Client: The target is an ACT domain-containing protein from Candidatus Altarchaeota.

Target sequence: MKFTAVLKTESGDAQSVSKALQIDNVDMENFSIDTGAEKDTIVTKIEAEKINTLLSSLDDVIKCQMVAEDNIKKMKNSREVNF

Starting antibody Fv: VH: QVQLVQSGAEVKKPGSSVKVSCKASGGNFSNYVLGWVRQAPGQGLEWVGSVIPINGKTNYARKFQGRVTITADKSSNIAYMELTSLRFEDTAVYYCARLMYWIEIDNIIIIQERRPVWGQGTTVTVSS VL: QSALTQPPSASGSPGQSVTISCTGTYNDVVRYVGVSWYQQHAGKVPKLMIFEVNKRPSGVPDRFSGSKSGNTASLTVSGLQAEDEADYYCSSLDVIEVHWVFGGGTKLTVL

The two are predicted to dock like this:
């Protein structure tokens, strides 16, 4: 039995953030995480055999996105100072 | 064991409308994606539209946008597909199907795959 | 827009194996959930052969198998028999648009 979650989140830089999240993509027979971007939306698909694994993976993805968003914001602020 | 039973064959004139029903028995479709697909003679399988009965969310293929309305009554377990302004090219067998289990909470969709269950098909013939 | 691309035809001799591909357009790896395969003989209704990528309904021979890698799914028919000559359609659900997507079909010829 397989569960799938699709998480949609907004981002000011969905392309850059999704690329950062894709480093943590997983593709195993019974567990996968895939991240993509569509316009200003990041879409993350998680497949797992157990609901608890699905929920913990959702939590991890959200935490990873928060870190990626913050890091990209810091990079952009650094570039602004150097201009 | 869920079964989908569709309404009977229809013969219609160009410019008229048809409404095909799809009733679930032995189970329900409230938390599922319901899909409608058709097959014209000698042609492939063509998606018409979908509905999620629990929240009424629909989407339609572009070629049918404006001519098709898909509804579902979760209390009676009956879904409907209405196609208006019929053309000769709309002659086909129309199928409903219960697809995946679907839960949508805010920005999270949880899906559990299920064996697709098809209705027996409804032949719609558009002729003068 | 999401679509599934199949080769228009495939062929093999009795006893051989044939694989039919089904590829999503654009790298929409996050859109698709599930893969089904349908067999349709001329003049007949479609028959479900595979669902959930690789599961067979009761009554479908184990010489029919399914797999997926990335945005490409495959149906393999081993030990080909004359009765396997039919049209084969893949299908998936695009969960962003709630779009029940079908491939264009593959005509499998045996001999």
């Amino acid at each position: 039995m397989k569960f799938t979650a699709v998480l949609k989140t907004e981002s000011g830089d969905a392309q850059s953030v999704s690329k950062a999240l894709q480093i943590d993509n997983v593709d195993m027979e019974n567990f996968s995480i895939d991240t993509g971007a569509e316009k200003d939306t990041i879409v993350t698909k998680i497949e797992a055999e157990k609901i608890n694994t699905l929920l913990s993976s959702l939590d991890d993805v959200i935490k990873c996105q928060m870190v990626a968003e913050d890091n990209i914001k810091k990079m952009k602020n650094s570039r602004e100072v150097n201009f | 064991q869920v079964q989908l039973v569709q309404s009977g064959a229809e013969v219609k004139k160009p410019g008229s409308s048809v409404k095909v029903s799809c009733k679930a028995s032995g189970g329900n479709f409230s938390n599922y994606v319901l899909g409608w697909v058709r097959q014209a003679p000698g042609q492939g399988l063509e998606w018409v539209g979908s509905v999620i009965p629990i929240n009424g969310k629909t989407n339609y293929a572009r070629k049918f946008q404006g001519r098709v309305t898909i509804t579902a009554d979760k209390s009676s377990n009956i879904a409907y597909m209405e196609l208006t302004s019929l053309r000769f090219e709309d002659t086909a067998v129309y199928y409903c199907a219960r697809l995946m289990y679907w839960i949508e909470i805010d920005n999270i969709i949880i899906i559990q795959e299920r064996r697709p269950v098809w209705g027996q098909g409804t032949t719609v013939t558009v002729s003068s | 827009q999401s679509a599934l691309t199949q080769p228009p035809s495939a062929s093999g001799s009795p006893g051989q194996s044939v694989t039919i591909s089904c590829t999503g357009t654009y790298n929409d790896v996050v859109r698709y959930v599930g893969v089904s395969w349908y067999q349709q003989h001329a003049g007949k209704v479609p028959k479900l052969m595979i669902f959930e990528v690789n599961k067979r309904p009761s009554g479908v021979p184990d010489r029919f198998s399914g797999s997926k890698s990335g945005n490409t799914a495959s149906l393999t028919v081993s030990g080909l028999q004359a009765e396997d000559e039919a049209d084969y359609y893949c299908s998936s659900l695009d969960v962003i648009e709630v779009h029940w997507v079908f491939g264009g079909g593959t005509k499998l010829t045996v001999l």

Consultant: Every structure and outcome discussed here is a computed prediction, and none comes from a measurement.

Client: With the heavy chain (HC) and light chain (LC) each numbered sequentially, the first candidate is HC Y101D/I103L with LC V30I. How does it fare?

Consultant: It is predicted to bind better than the start and becomes the reference. HC positions 101 and 103, in CDR-H3, have no lasting target contact before or after. In CDR-L1, LC Ile30 rests against target Asp34, Thr35, Val43 and Lys45, as valine does. Elsewhere, HC Glu113 gains packing and a backbone hydrogen bond with target Lys2, while LC Ile96 leaves target Val43. No single mutation can take the credit.

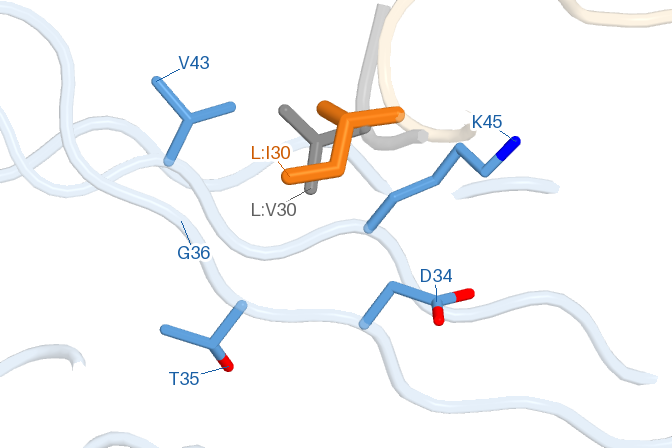
LC V30I beside target Asp34, Thr35, Val43 and Lys45, with the old side chain gray, the new one orange and target residues blue. Each close-up shows one of several predicted models, with close polar atoms joined by dashes; some don't hold up in repeat predictions, and the text doesn't count them.

Client: What does HC Q112E do?

Consultant: The calculation favors it, so it is carried forward. In CDR-H3, HC Gln112 lies against target Met1 and Phe3. Glutamate keeps the Phe3 contact and trades Met1 for target Lys2, forming a salt bridge. A negative charge on a similarly sized side chain plausibly suits that lysine, although the altered packing may also matter.

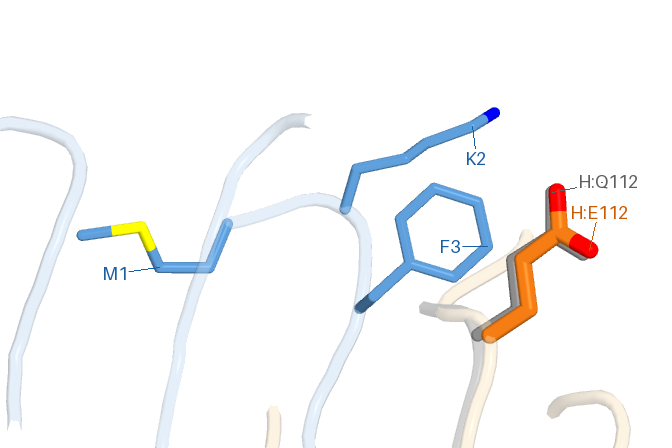
HC Q112E with target Met1, Lys2 and Phe3.

Client: And LC I30G?

Consultant: This mutation is predicted to weaken binding, and the reference stands. There, LC Ile30 now touches only target Val43. Glycine has no side chain to do that, and neighboring LC Val29 also loses its contact with target Asp34. Lost packing and a more flexible loop are likely costs.

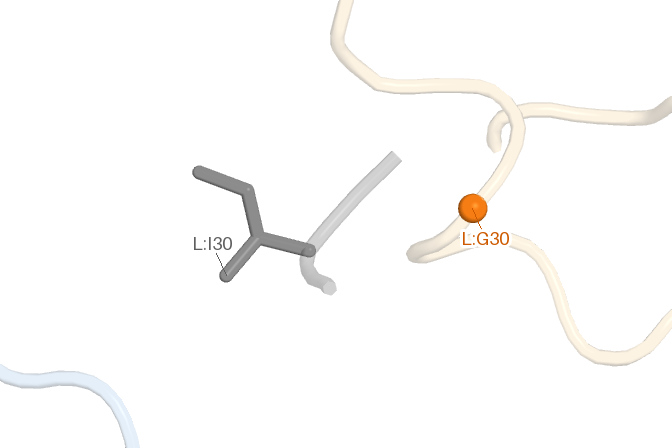
LC I30G, with the old binder laid onto the new pose and no target residue near enough to draw.

Client: How about LC I30F?

Consultant: It is predicted to bind far worse and is dropped. Phenylalanine loses the contact with target Val43 and finds no stable replacement. The antibody shifts: HC Arg114 picks up target Thr4 and Glu47, while HC Glu112 loses its packing and salt bridge with target Lys2. The rigid ring probably fits poorly where isoleucine sits, with effects reaching the other chain.

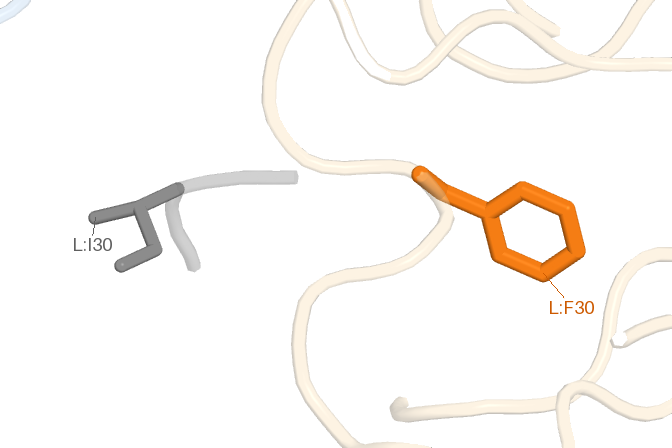
LC I30F, with the old binder superimposed on the new pose and no target residue within drawing range.

Client: What happens with HC E113D plus LC I30T/V33L?

Consultant: That candidate is far inferior by the score, so none of it is kept. The pose moves, and the shorter HC Asp113 lacks glutamate's backbone hydrogen bond to target Lys2. HC Glu112 also comes away from target Lys2 and Phe3. LC Thr30 exchanges packing on target Val43 for a backbone hydrogen bond to target Lys45, and LC Leu33 only grazes that lysine, whereas valine sits against target Thr4. Loosening this end of CDR-H3 may explain the result, but the mutations cannot be separated.

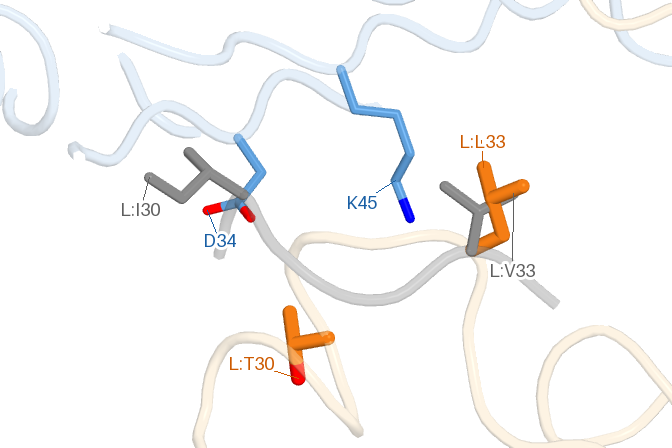
LC I30T/V33L near target Asp34 and Lys45, with the old binder laid onto the new pose.

Client: What about LC I30M?

Consultant: It is disfavored by the calculation, and isoleucine stays. The long, flexible methionine keeps target Val43 and also reaches Asp34, Thr35 and Gly36. Meanwhile, HC Glu112 gives up target Lys2, salt bridge included, for Met1. That change, or the cost of ordering a flexible side chain, may outweigh the broader packing.

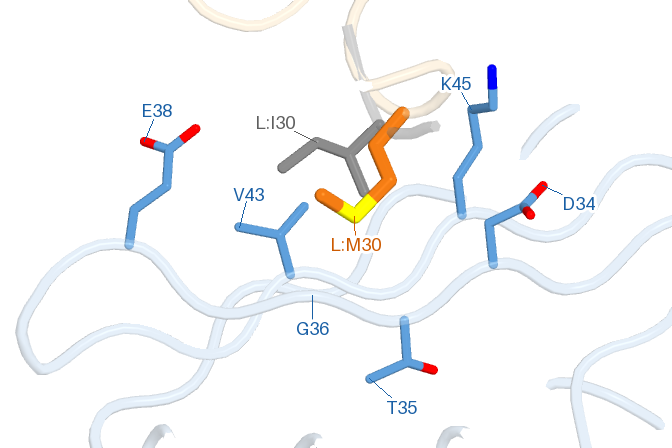
LC I30M among target Asp34, Thr35, Gly36 and Val43.

Client: How does HC E113H compare?

Consultant: It is predicted to strengthen binding and joins the reference. HC Glu113 puts a negative charge near target Glu47. Histidine removes that pairing, preserves the backbone hydrogen bond with target Lys2, packs against Lys2 and Phe3, and hydrogen bonds to Thr4. A mostly neutral, polar ring seems to suit this spot, even though HC Glu112 loses its salt bridge.

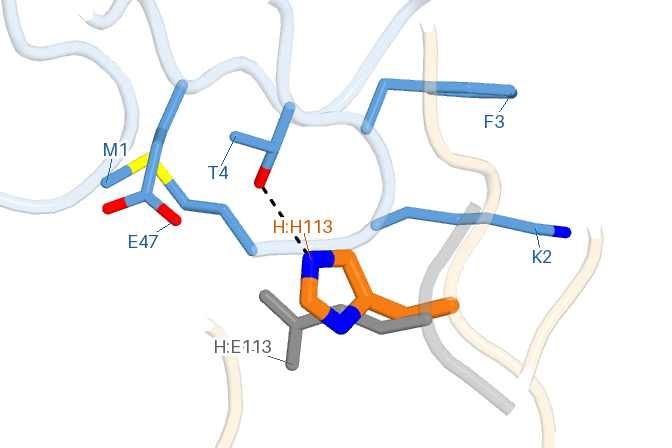
HC E113H with target Lys2, Phe3, Thr4 and Glu47.

Client: What is the outcome for HC N107A?

Consultant: Predicted binding is about the same, and the reference keeps asparagine. Alanine retains this CDR-H3 position's backbone pairing with target Lys8 but cannot make asparagine's side-chain hydrogen bond to that residue's backbone. HC Ile108 also loses its contact with target Leu7. Neither lost interaction appears essential here.

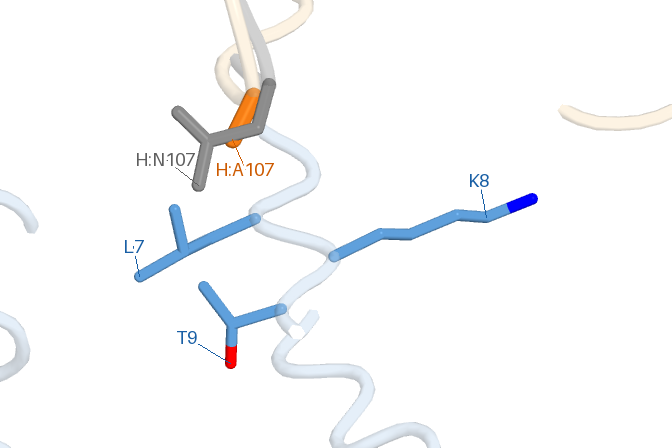
HC N107A alongside target Leu7, Lys8 and Thr9.

Client: And HC N107Y/I108P with LC Y32F?

Consultant: The calculation strongly disfavors it, and it is set aside. In the reference, HC Asn107 pairs with target Lys8, HC Ile108 touches target Leu7 and Leu58, and the LC Tyr32 backbone bonds to target Lys45. The candidate has no reliable pose, so its contacts are unknown. Proline could distort the extended CDR-H3 backbone, but the other mutations may contribute too.

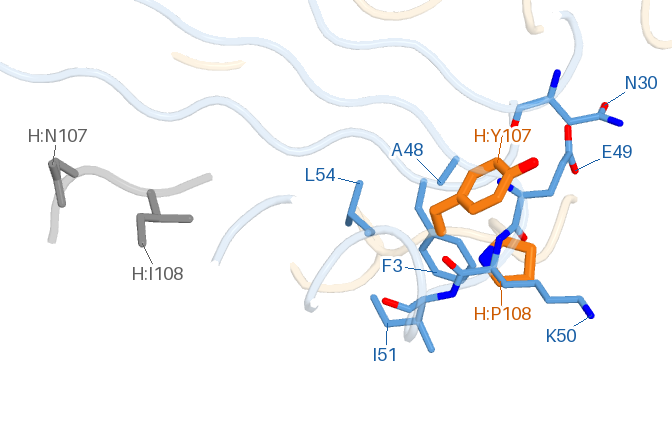
HC N107Y/I108P laid onto the earlier design's pose, with target residues including Phe3, Ile51 and Leu54.

Client: What comes of LC I30V/Y32Q/P57A?

Consultant: This combination is predicted to boost binding and becomes the reference. LC Val30 gives up isoleucine's contacts with target Asp34, Thr35 and Val43, and LC Gln32 loses the backbone bond to target Lys45. LC position 57, in CDR-L2, has no persistent contact either way. Elsewhere, HC Ile111 gains packing on target Thr4, HC His113 bonds to the backbone of target Met1, and LC Ile96 meets target Val6. The interface seems to lean away from CDR-L1 toward CDR-H3 and CDR-L3, though which mutation drives this is unresolved.

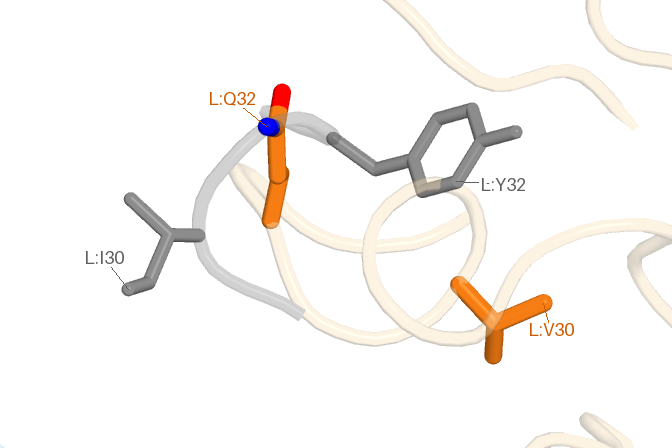
LC I30V/Y32Q, with the old binder overlaid on the new pose and no target residue close enough to show.

Client: What does HC I109V change?

Consultant: The score is essentially level, so isoleucine is retained. Both residues make the same backbone hydrogen bond with target Val6. Both are also beta-branched and suit an extended strand, which may be why trimming a carbon matters little.

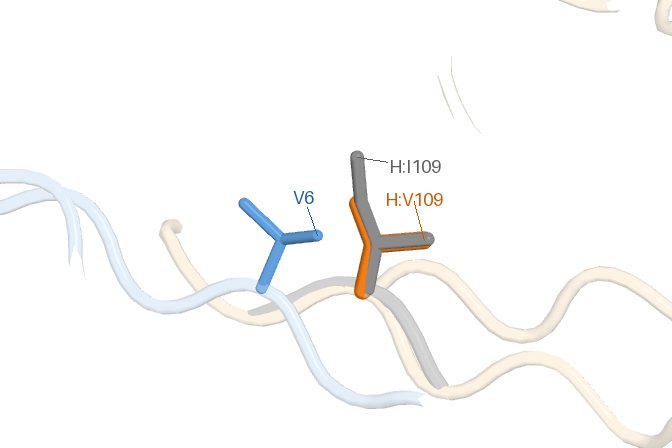
HC I109V opposite target Val6.

Client: And LC I96L?

Consultant: It is predicted to bind about equally well, leaving the reference unchanged. In CDR-L3, LC Ile96 contacts target Thr4, Val6 and Lys45, while leucine touches only Val6. Either that hydrophobic contact is the useful one, or this position contributes little.

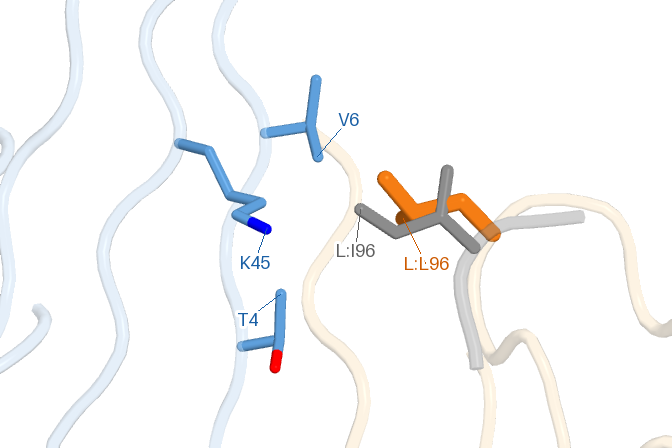
LC I96L with target Thr4, Val6 and Lys45.

Client: How does HC I108Y/I110T with LC I96R do?

Consultant: It is predicted to diminish binding greatly and is not adopted. In the reference, HC Ile108 lies against target Leu7, HC Ile110 against target Leu54, and LC Ile96 against target Thr4, Val6 and Lys45. The candidate cannot be placed with confidence. Bulkier, polar or charged replacements plausibly suit this largely nonpolar packing poorly, but none can be singled out.

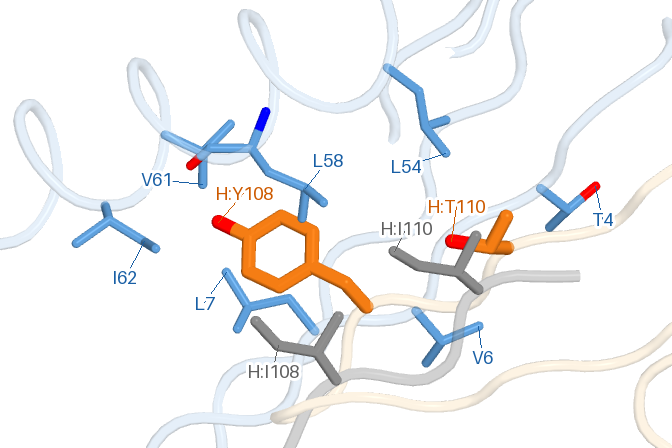
HC I108Y/I110T laid onto the earlier design's pose, near target Val6, Leu7, Leu54 and Leu58.

Client: What about HC H113Y?

Consultant: Tyrosine is inferior by the score, so histidine stays. The backbone bond and packing with target Lys2 survive, but the hydrogen bonds to target Met1 and Thr4 go, as does packing on Met1 and Phe3. HC Glu112 regains its salt bridge to target Lys2 without making up the difference. Histidine's smaller ring and its nitrogens appear to matter more than aromaticity alone.

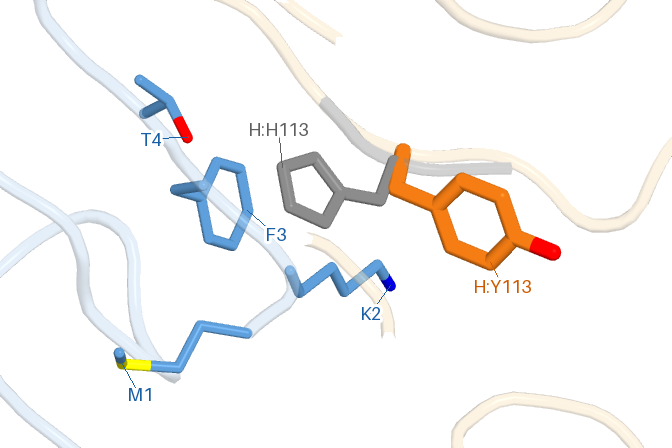
HC H113Y beside target Met1, Lys2, Phe3 and Thr4.

Client: And HC N107D/I109P/I110K?

Consultant: This candidate is predicted to bind much worse, and the reference holds. The original residues engage target Lys8, Val6 and Leu54, respectively, and no dependable pose emerges for their replacements. Proline lacks the amide hydrogen used in strand pairing, and lysine would bring a charge toward target Leu54. Both are reasonable suspects, but the aspartate cannot be cleared either.

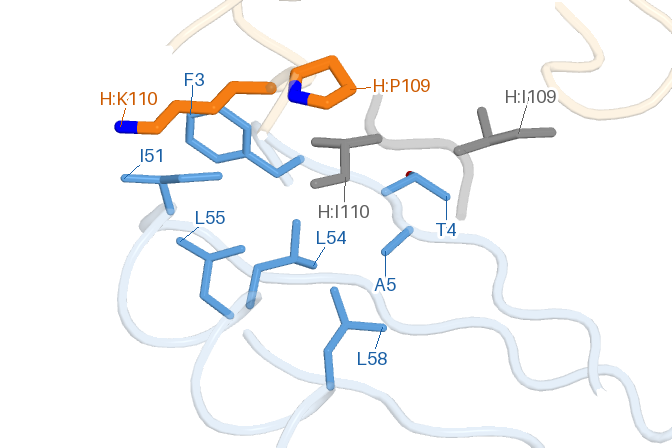
HC I109P/I110K laid onto the earlier design's pose, with target Thr4, Ala5, Leu54 and Leu58.

Client: Which design is best overall?

Consultant: It is the one carrying HC Y101D/I103L/Q112E/E113H and LC Y32Q/P57A, with LC position 30 back at its original valine. It is predicted to bind far better than the start, and its interface is modelled with confidence.

Final sequence: VH: QVQLVQSGAEVKKPGSSVKVSCKASGGNFSNYVLGWVRQAPGQGLEWVGSVIPINGKTNYARKFQGRVTITADKSSNIAYMELTSLRFEDTAVYYCARLMDWLEIDNIIIIEHRRPVWGQGTTVTVSS VL: QSALTQPPSASGSPGQSVTISCTGTYNDVVRQVGVSWYQQHAGKVPKLMIFEVNKRASGVPDRFSGSKSGNTASLTVSGLQAEDEADYYCSSLDVIEVHWVFGGGTKLTVL

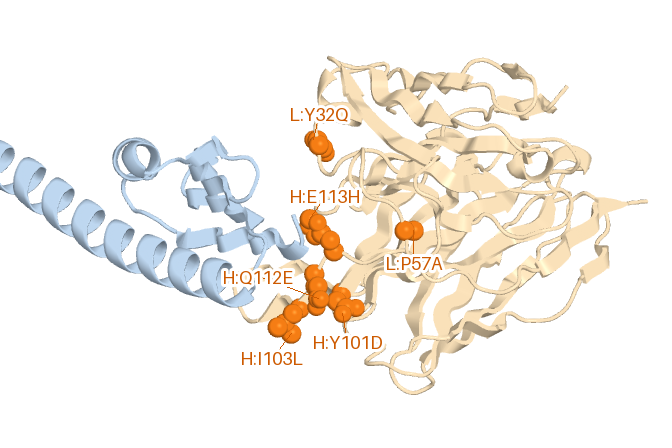
The whole final complex, with the target pale blue, the binder pale orange and side chains that differ from the start as orange spheres.

Client: What does this target want from a binder?

Consultant: The predictions favor a CDR-H3 that runs as a strand along the target's N-terminal strand. HC Asn107, Ile109, Ile111 and His113 pair through their backbones with target Lys8, Val6, Thr4 and Lys2, respectively. Alanine is tolerated at HC 107 and valine at HC 109. At HC 113, histidine is preferred to glutamate or tyrosine, apparently because it both packs and hydrogen bonds without repelling target Glu47. At HC 112, glutamate is favored over glutamine, though in the final model it rests on target Phe3 without a salt bridge.

Around that strand, the favored design uses aliphatic side chains: HC Ile108 on target Leu7, HC Ile110 on the target's helical Leu54, and LC Ile96 on target Val6, where leucine does about as well. LC Glu52 adds a hydrogen bond to the backbone of target Met1. CDR-L1 need not touch the target, yet the favored designs have valine or isoleucine at LC 30.

The predictions argue against glycine, phenylalanine or methionine at LC 30. They also disfavor combinations that put proline into the pairing strand or polar and charged groups in place of the packing isoleucines, though that evidence comes only from mutations made together.